A protein surface that mixes leucine, methionine, alanine and proline with charged side chains and open loops poses an awkward chemical problem. A binder has to cover the oily parts closely without stranding polar groups that would otherwise be bonded to water. Here that surface belongs to a macro domain-containing protein from an unclassified Candidatus Accumulibacter, and the binder is a nanobody of 112 residues. All structures and outcomes below come from computer prediction, and none has been checked by experiment.

Target sequence: MKLLLHTDYADDLSLFEEYKTALPFDSEAEKCSALDVLLSAVKDPLSRLRAPAAMSYEDRRMLLHAALNILQPGFLKETEIEALNRLLQTELAEKKIVDVNDLVRNAKRAGSTLVSILHGDITKLRIDSIVNAANNQMLGCFQPLHKCIDNAIHTAAGVQLRDDCDAIMRRQGFPEPTGQAKITRAYNLPSKFVLHT

Starting nanobody: EVQLVESGGGLVQAGGSLRLSCVASGISLRRSFLAWYRQPPGNERDWVATIFRSLTDYADSVKGRFTVSRDNAKNTLYLQMNSLEPEDTATYYCWDFFRQIWGQGTLVTVSS

Here is the predicted structure of the unmutated complex.
Amino acid sequence: MKLLLHTDYADDLSLFEEYKTALPFDSEAEKCSALDVLLSAVKDPLSRLRAPAAMSYEDRRMLLHAALNILQPGFLKETEIEALNRLLQTELAEKKIVDVNDLVRNAKRAGSTLVSILHGDITKLRIDSIVNAANNQMLGCFQPLHKCIDNAIHTAAGVQLRDDCDAIMRRQGFPEPTGQAKITRAYNLPSKFVLHT
Amino acid sequence: EVQLVESGGGLVQAGGSLRLSCVASGISLRRSFLAWYRQPPGNERDWVATIFRSLTDYADSVKGRFTVSRDNAKNTLYLQMNSLEPEDTATYYCWDFFRQIWGQGTLVTVSS
Repeated sequence: MKLLLHTDYADDLSLFEEYKTALPFDSEAEKCSALDVLLSAVKDPLSRLRAPAAMSYEDRRMLLHAALNILQPGFLKETEIEALNRLLQTELAEKKIVDVNDLVRNAKRAGSTLVSILHGDITKLRIDSIVNAANNQMLGCFQPLHKCIDNAIHTAAGVQLRDDCDAIMRRQGFPEPTGQAKITRAYNLPSKFVLHT
Repeated sequence: EVQLVESGGGLVQAGGSLRLSCVASGISLRRSFLAWYRQPPGNERDWVATIFRSLTDYADSVKGRFTVSRDNAKNTLYLQMNSLEPEDTATYYCWDFFRQIWGQGTLVTVSS
């Protein structure tokens, strides 16, 4: 077993192939229907789920968020992943995205590097790469609704991010050493890549 | 080890009250989707009540008589059962949806 480099897994994960993002839903009705499909999909190992009858869309969406935080890699089928990706892209389209090119106006030069400060949500930043403060298992924190950057990144990216991390870590066969990093595609994030360290 | 442990069951006369407890260890109930189920003798397990964040819901058969609540400091889920009827006789289970775990159950017997 050896410490994997991105060249060891890039082809298996299509790392340098353009990820084609799903189209947002055209209507609120389609968005609501997809949420119900996804909640049904996470219900199977949970066969007795009874959501409160008066549960709003926001509360049902939070329930899905919490369930997705604990799903094992590979749990959702392809059609369910597509529904989730469309939901995430619909939600992203409703948010203000910061483009890195808008930050260069106030950037400072440090040698050959431009540096900018952003006080904001890294999951809403259109940039080549973002850094995830991961644990040594790289699968996310598995705590429902936990407010940490690792959970936020996985939630915004969708389940394919955890699937990629699982594939890397299974092939490596041991936890990620401190000071090392792995690169993955960012999926539904506005960034292109995530660096997990 | 992750566990849910129910207590507070027993024999009670119709019209009486009981408060069931479900104590969690190894997990926090604070952010959990929690429910009470019951299994009458010789029957399947039926949903009783759900609590998620501040939202609660109840089966029609217990609405107005039962109240589900949570004490995050004690990591404990409660079911307050009032105006008990013989048909409430069952083994009562707590359930954590996100962790897919059941408690061991506590028996409630309501005599006429």

Numbering runs sequentially along each chain and follows no antibody scheme. The starting design lays aromatic residues from all three CDR loops against the target, with help from framework Y37 and W47. It serves as the running best until a candidate outperforms it.

The first candidate, R53Q + F97V, gives a predicted loss. In the starting design, R53 in CDR2 rests on target M62, and F97 in CDR3 lies against target L49 and L63. The swaps remove a charge and shrink a hydrophobic side chain, and the model cannot place the resulting binder with confidence. Either change could be responsible.

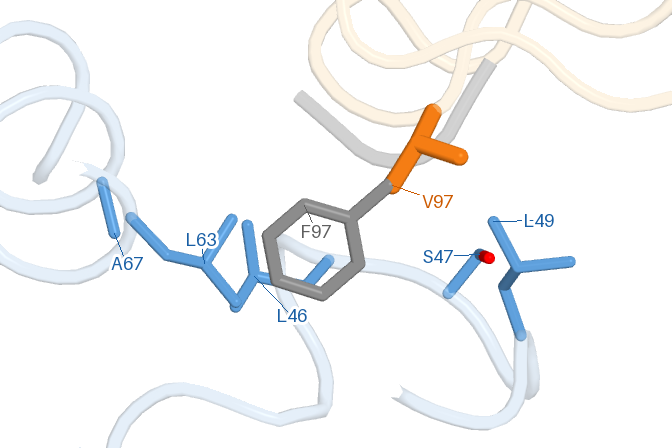
The F97V swap near target L46, S47, L49, L63 and A67, with the old side chain gray, the new one orange and target residues blue. Only one of the repeated predictions is pictured each time, with dashes for its possible hydrogen bonds; the description keeps to bonds found in a majority of the models.

With F98Q, predicted binding is weaker. The CDR3 phenylalanine covers a nonpolar patch made of the target's helical L63, A66, A67 and I70 and its loop residue P144. No reliable pose emerges for glutamine, whose amide probably finds little to bond with there.

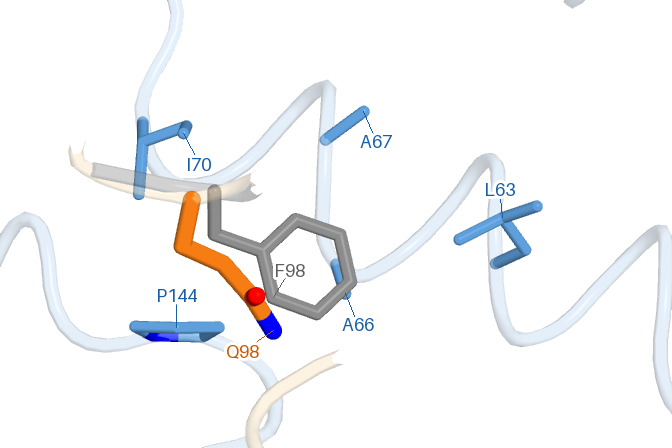
F98Q, overlaid on the earlier pose, with target L63, A66, A67, I70 and P144.

D57W in CDR2 weakens the modelled interaction. The aspartate touches target P52, and although tryptophan often stacks well on proline, this variant has no dependable placement. The larger ring may be hard to accommodate.

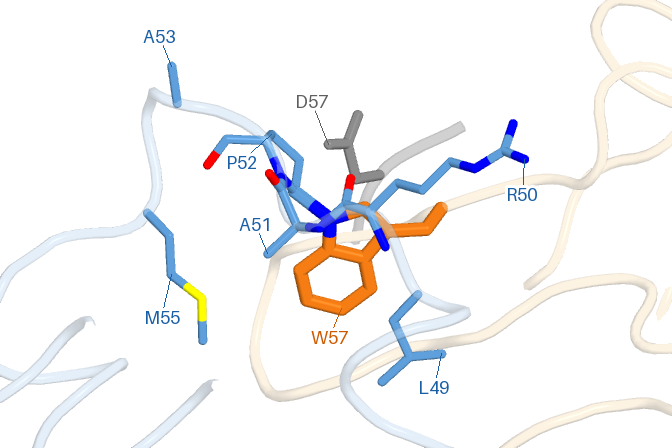
D57W beside target L49, R50, P52 and M55.

At the same position, D57R also brings a predicted loss. A long, positive side chain replaces the short, negative one next to target P52, and the pose becomes uncertain. Both replacements add bulk and remove the acid, so size and charge remain equally possible explanations.

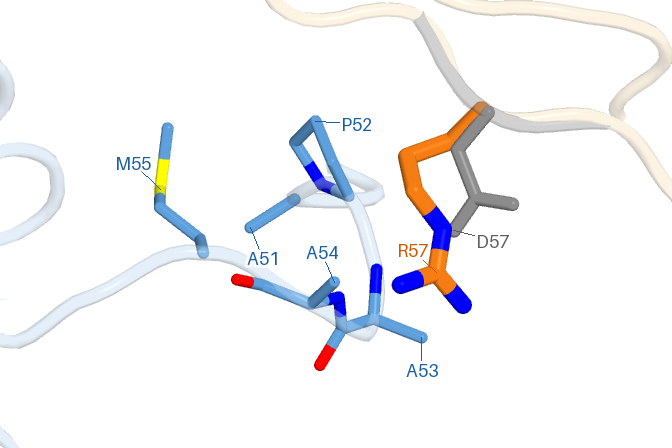
D57R, superimposed on the earlier pose, with the target stretch from A51 to M55.

Predicted binding falls with F98W. Tryptophan keeps the aromatic character that phenylalanine brings to target L63, A66, A67, I70 and P144, yet the model finds no convincing arrangement. Taken with the glutamine result, this suggests that the patch selects for shape as well as oiliness.

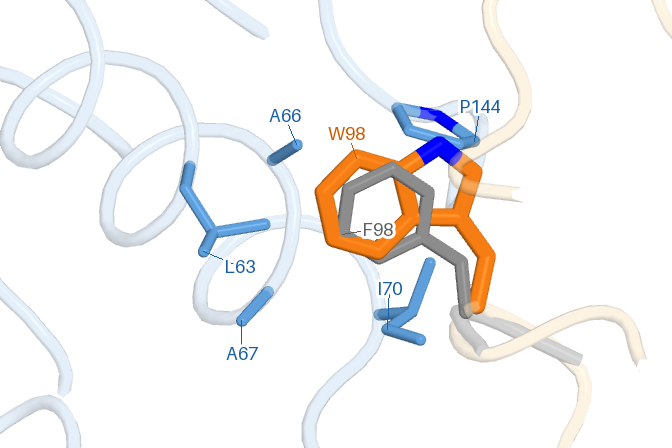
F98W, placed on the earlier pose, among target L63, A66, A67, I70 and P144.

F97H yields a weaker modelled interaction. A smaller, more polar ring replaces the one lying on target L49 and L63, and the binder's position is left unresolved. Histidine may cover those leucines less well in this arrangement.

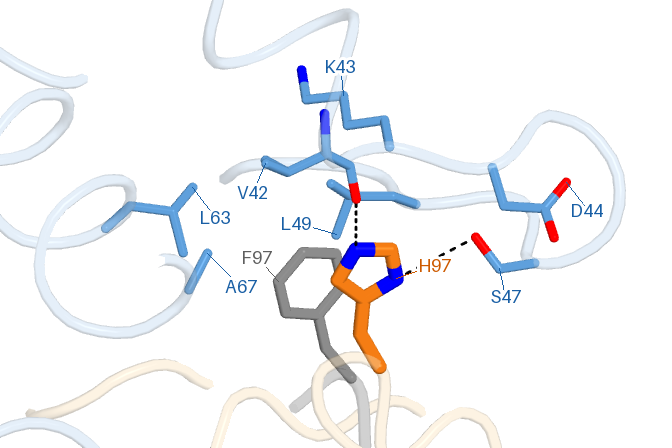
F97H with nearby target residues, including S47, L49, L63 and A67.

The swap T50S in CDR2 produces a predicted gain and becomes the running best. Threonine hydrogen bonds to the backbone of target R50 and touches target P52, whereas serine only grazes target L49. Meanwhile, binder Y37 gains a hydrogen bond to the backbone of target S47, and binder F97 now sits against target L46, A66 and A67. Losing a methyl group may let the binder settle differently, with a benefit that outweighs the lost local contacts.

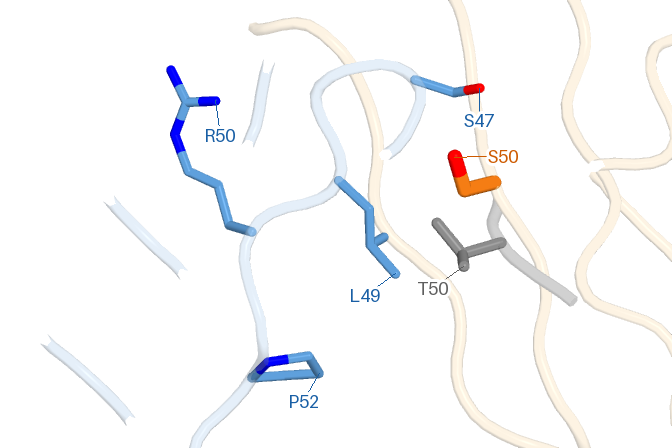
T50S near target S47, L49, R50 and P52.

On this new background, W95F + F97W causes a large predicted loss. In the running best, these CDR3 residues meet the target at S47 (for W95) and at L46, A66 and A67 (for F97). One ring shrinks while the other grows, and no trustworthy pose results. The shape of CDR3 may be disturbed, but the two effects cannot be separated.

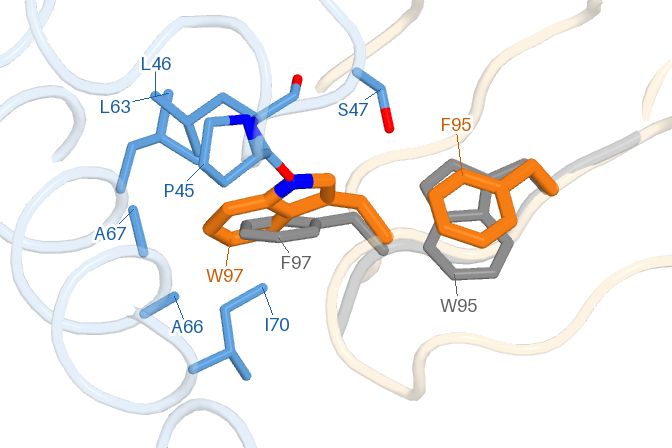
W95F + F97W, overlaid on the earlier pose, with target L46, S47, A66 and A67.

Q100K makes predicted binding much weaker. The CDR3 glutamine lies against target P144, while the lysine variant cannot be positioned reliably. A charge beside proline may be unwelcome, though that modest contact does not explain so large a drop.

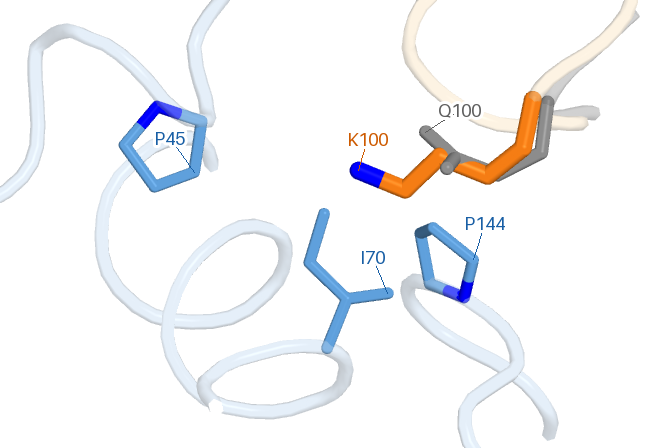
Q100K, set on the earlier pose, near target P45, I70 and P144.

With F97E, the modelled interaction gets far weaker. Phenylalanine is resting on target L46, A66 and A67, and the glutamate variant has no credible pose. In this arrangement, the carboxylate would probably face nonpolar side chains that cannot replace the water it gives up.

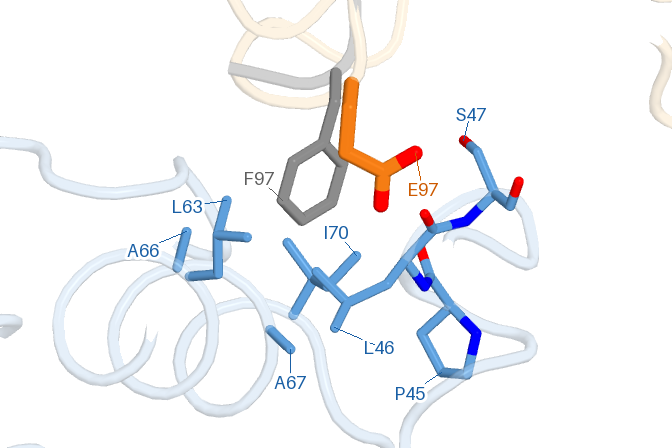
F97E, superimposed on the earlier pose, with target L46, S47, A66 and A67.

L55F strengthens predicted binding and joins T50S in the running best. This CDR2 position touches target P52, A54 and M55 both before and after the swap, but a flat ring plausibly covers proline and methionine more fully than leucine does. Elsewhere, binder F52 gains contact with target L63, and binder Y37 loses its hydrogen bond to the backbone of target S47.

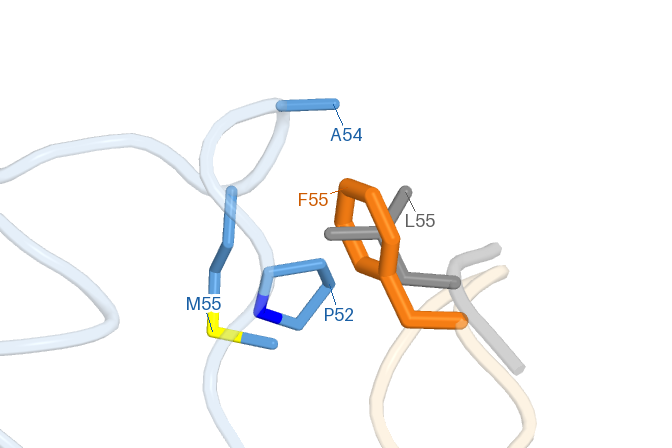
L55F against target P52, A54 and M55.

For R53L, the predicted loss is large. In the running best, the CDR2 arginine leans on target D59 and forms a salt bridge with it. Leucine cannot pair with an acid, and the model no longer settles on a pose. The glutamine tried earlier also lacks the charge, which is consistent with a role for it, although arginine's long reach could matter too.

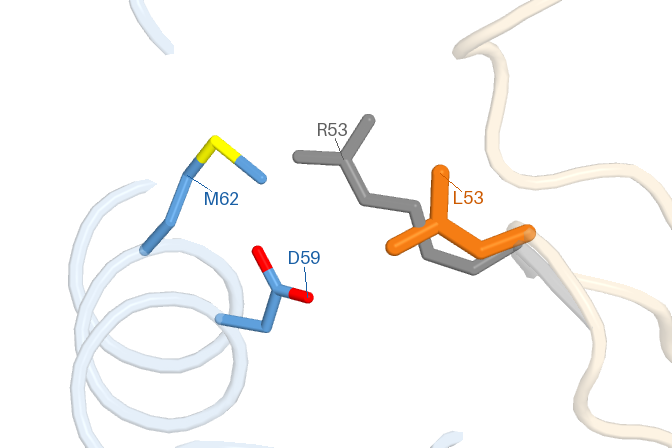
R53L, placed on the earlier pose, beside target D59 and M62.

F97L gives a stronger modelled interaction and is carried forward. Phenylalanine contacts target L46, A66, I70 and P144, while leucine lies against target L46 and L49 in a shifted pose. Binder R31 now touches target L145 and hydrogen bonds to its backbone. Binder F33 trades target L49 for R50, and binder W47 and F52 lose touch with target R48 and M55, respectively. The gain seems to come from reseating the whole interface, since the new side chain itself covers less.

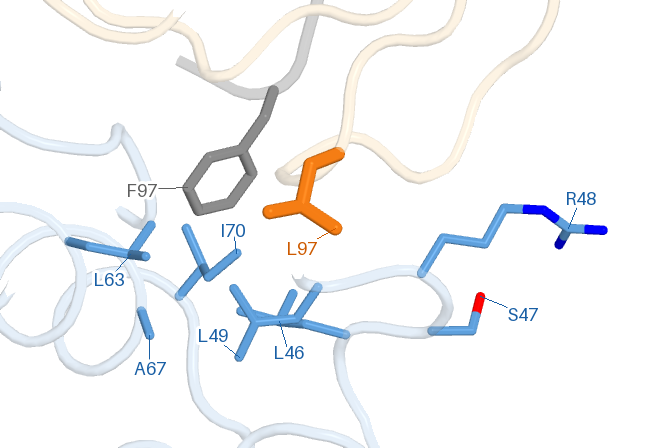
F97L among target L46, S47, R48, L49, L63, A67 and I70.

The pair R31N + L97E brings a predicted gain, and both swaps enter the running best. In CDR1, asparagine gives up arginine's backbone hydrogen bond to target L145 but touches target P144 as well as L145. In CDR3, glutamate keeps leucine's contacts with target L46 and L49, adds target R48, and hydrogen bonds to the backbone of target S47 and R48. Binder F33 regains target L49, while binder F52 leaves target L145 and binder Q100 loses its contacts with target L46 and S47.

Glutamate at 97 fared badly earlier, so context evidently matters. The shifted pose may offer it backbone NH groups as partners, but binder residues 31 and 55 also differ from that earlier candidate, and neither swap in this pair can take sole credit.

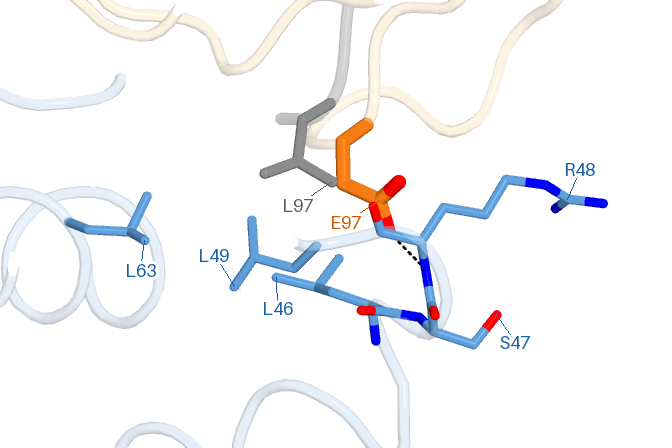
L97E beside target L46, S47, R48, L49 and L63.

S32L in CDR1 sharply weakens predicted binding. Serine only brushes target P144, and leucine makes no consistent contact. Binder F52 picks up target M55 and L145, but contacts vanish between binder F33 and target R50, binder E97 and target L49, and binder W102 and target R48. The added bulk may nudge CDR1 and loosen the hold on that target loop.

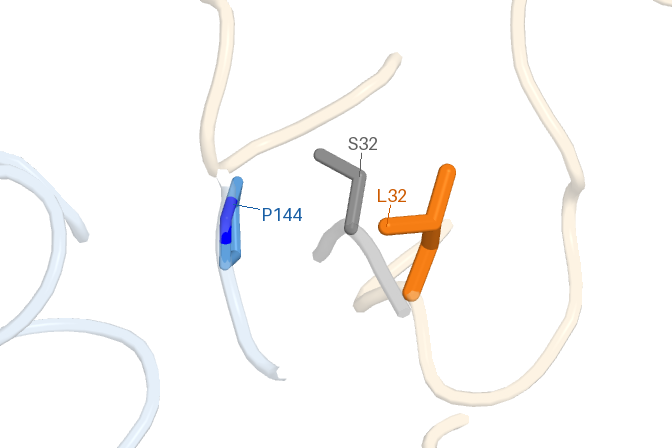
S32L near target P144.

Under F33L, the modelled interaction becomes much weaker. The CDR1 phenylalanine spans target L49, R50 and L63, whereas leucine reaches only L49. Binder F55, E97 and W102 also lose contact with target P52, L49 and R48, respectively. The ring appears to bridge loop and helix in a way that steadies the surrounding interface.

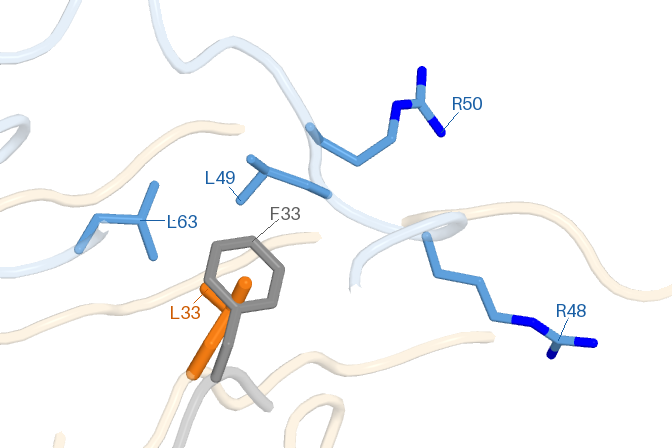
F33L with target R48, L49, R50 and L63.

R30K results in a large predicted loss, although it keeps the charge. This CDR1 arginine scarcely meets target P144, and lysine holds no lasting contact. Binder F52 gains target M55, binder R53 gains target D59, and binder E97 adds a hydrogen bond to target S47. Against that, binder F33, F55 and W95 part from target R50, P52 and R48, respectively. The residue's own contacts do not explain the result, which may reflect an indirect effect on the shape of CDR1.

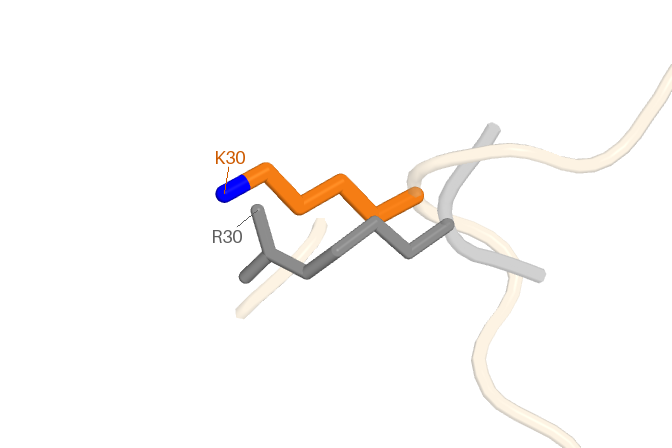
R30K, with the earlier binder overlaid on the new pose and no target residue near enough to draw.

The best design overall is therefore the R31N + L97E candidate, which differs from the start by R31N + T50S + L55F + F97E. Its predicted binding is far stronger than that of the starting nanobody, and its interface is modelled with confidence.

Final sequence: EVQLVESGGGLVQAGGSLRLSCVASGISLRNSFLAWYRQPPGNERDWVASIFRSFTDYADSVKGRFTVSRDNAKNTLYLQMNSLEPEDTATYYCWDEFRQIWGQGTLVTVSS

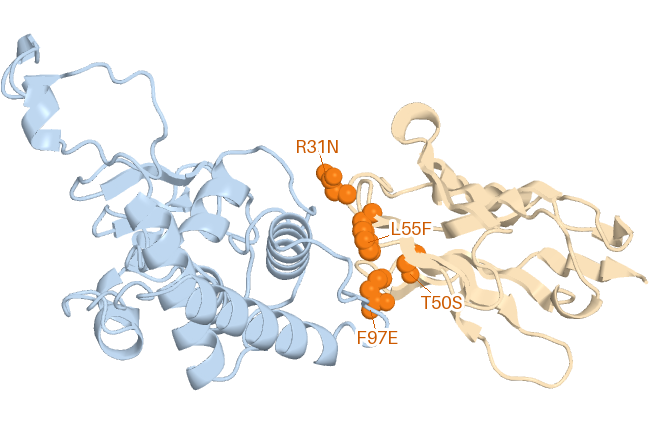
The whole final complex, with the target pale blue, the binder pale orange and side chains that differ from the start as orange spheres.

For this target, the predictions favor a phenylalanine-rich core. Binder F98 covers target L46, A66, A67, I70 and P144, and F33 links target L49 and R50 to L63. Binder F52 lies on target M62, L63 and A66, and F55 caps target P52, A54 and M55. Around this core, the binder's Y37, W95 and W102 rest on target R48 and its W47 on target R50, though these are largely untested by swaps.

Among polar residues, the predictions favor a small serine at binder position 50 and arginine at 53, which ends up against target M62 and L145. They favor glutamate at 97 where it can reach the backbone of target S47 and R48, here together with binder N31 beside target P144 and L145. They disfavor that same charge when position 97 faces the nonpolar helix, as well as glutamine or tryptophan at 98, leucine at 33 or 53, and bulky replacements at 57. Binder R30, S32 and Q100 also look best left alone, since even these lightly engaged positions carry large predicted losses with the swaps tried.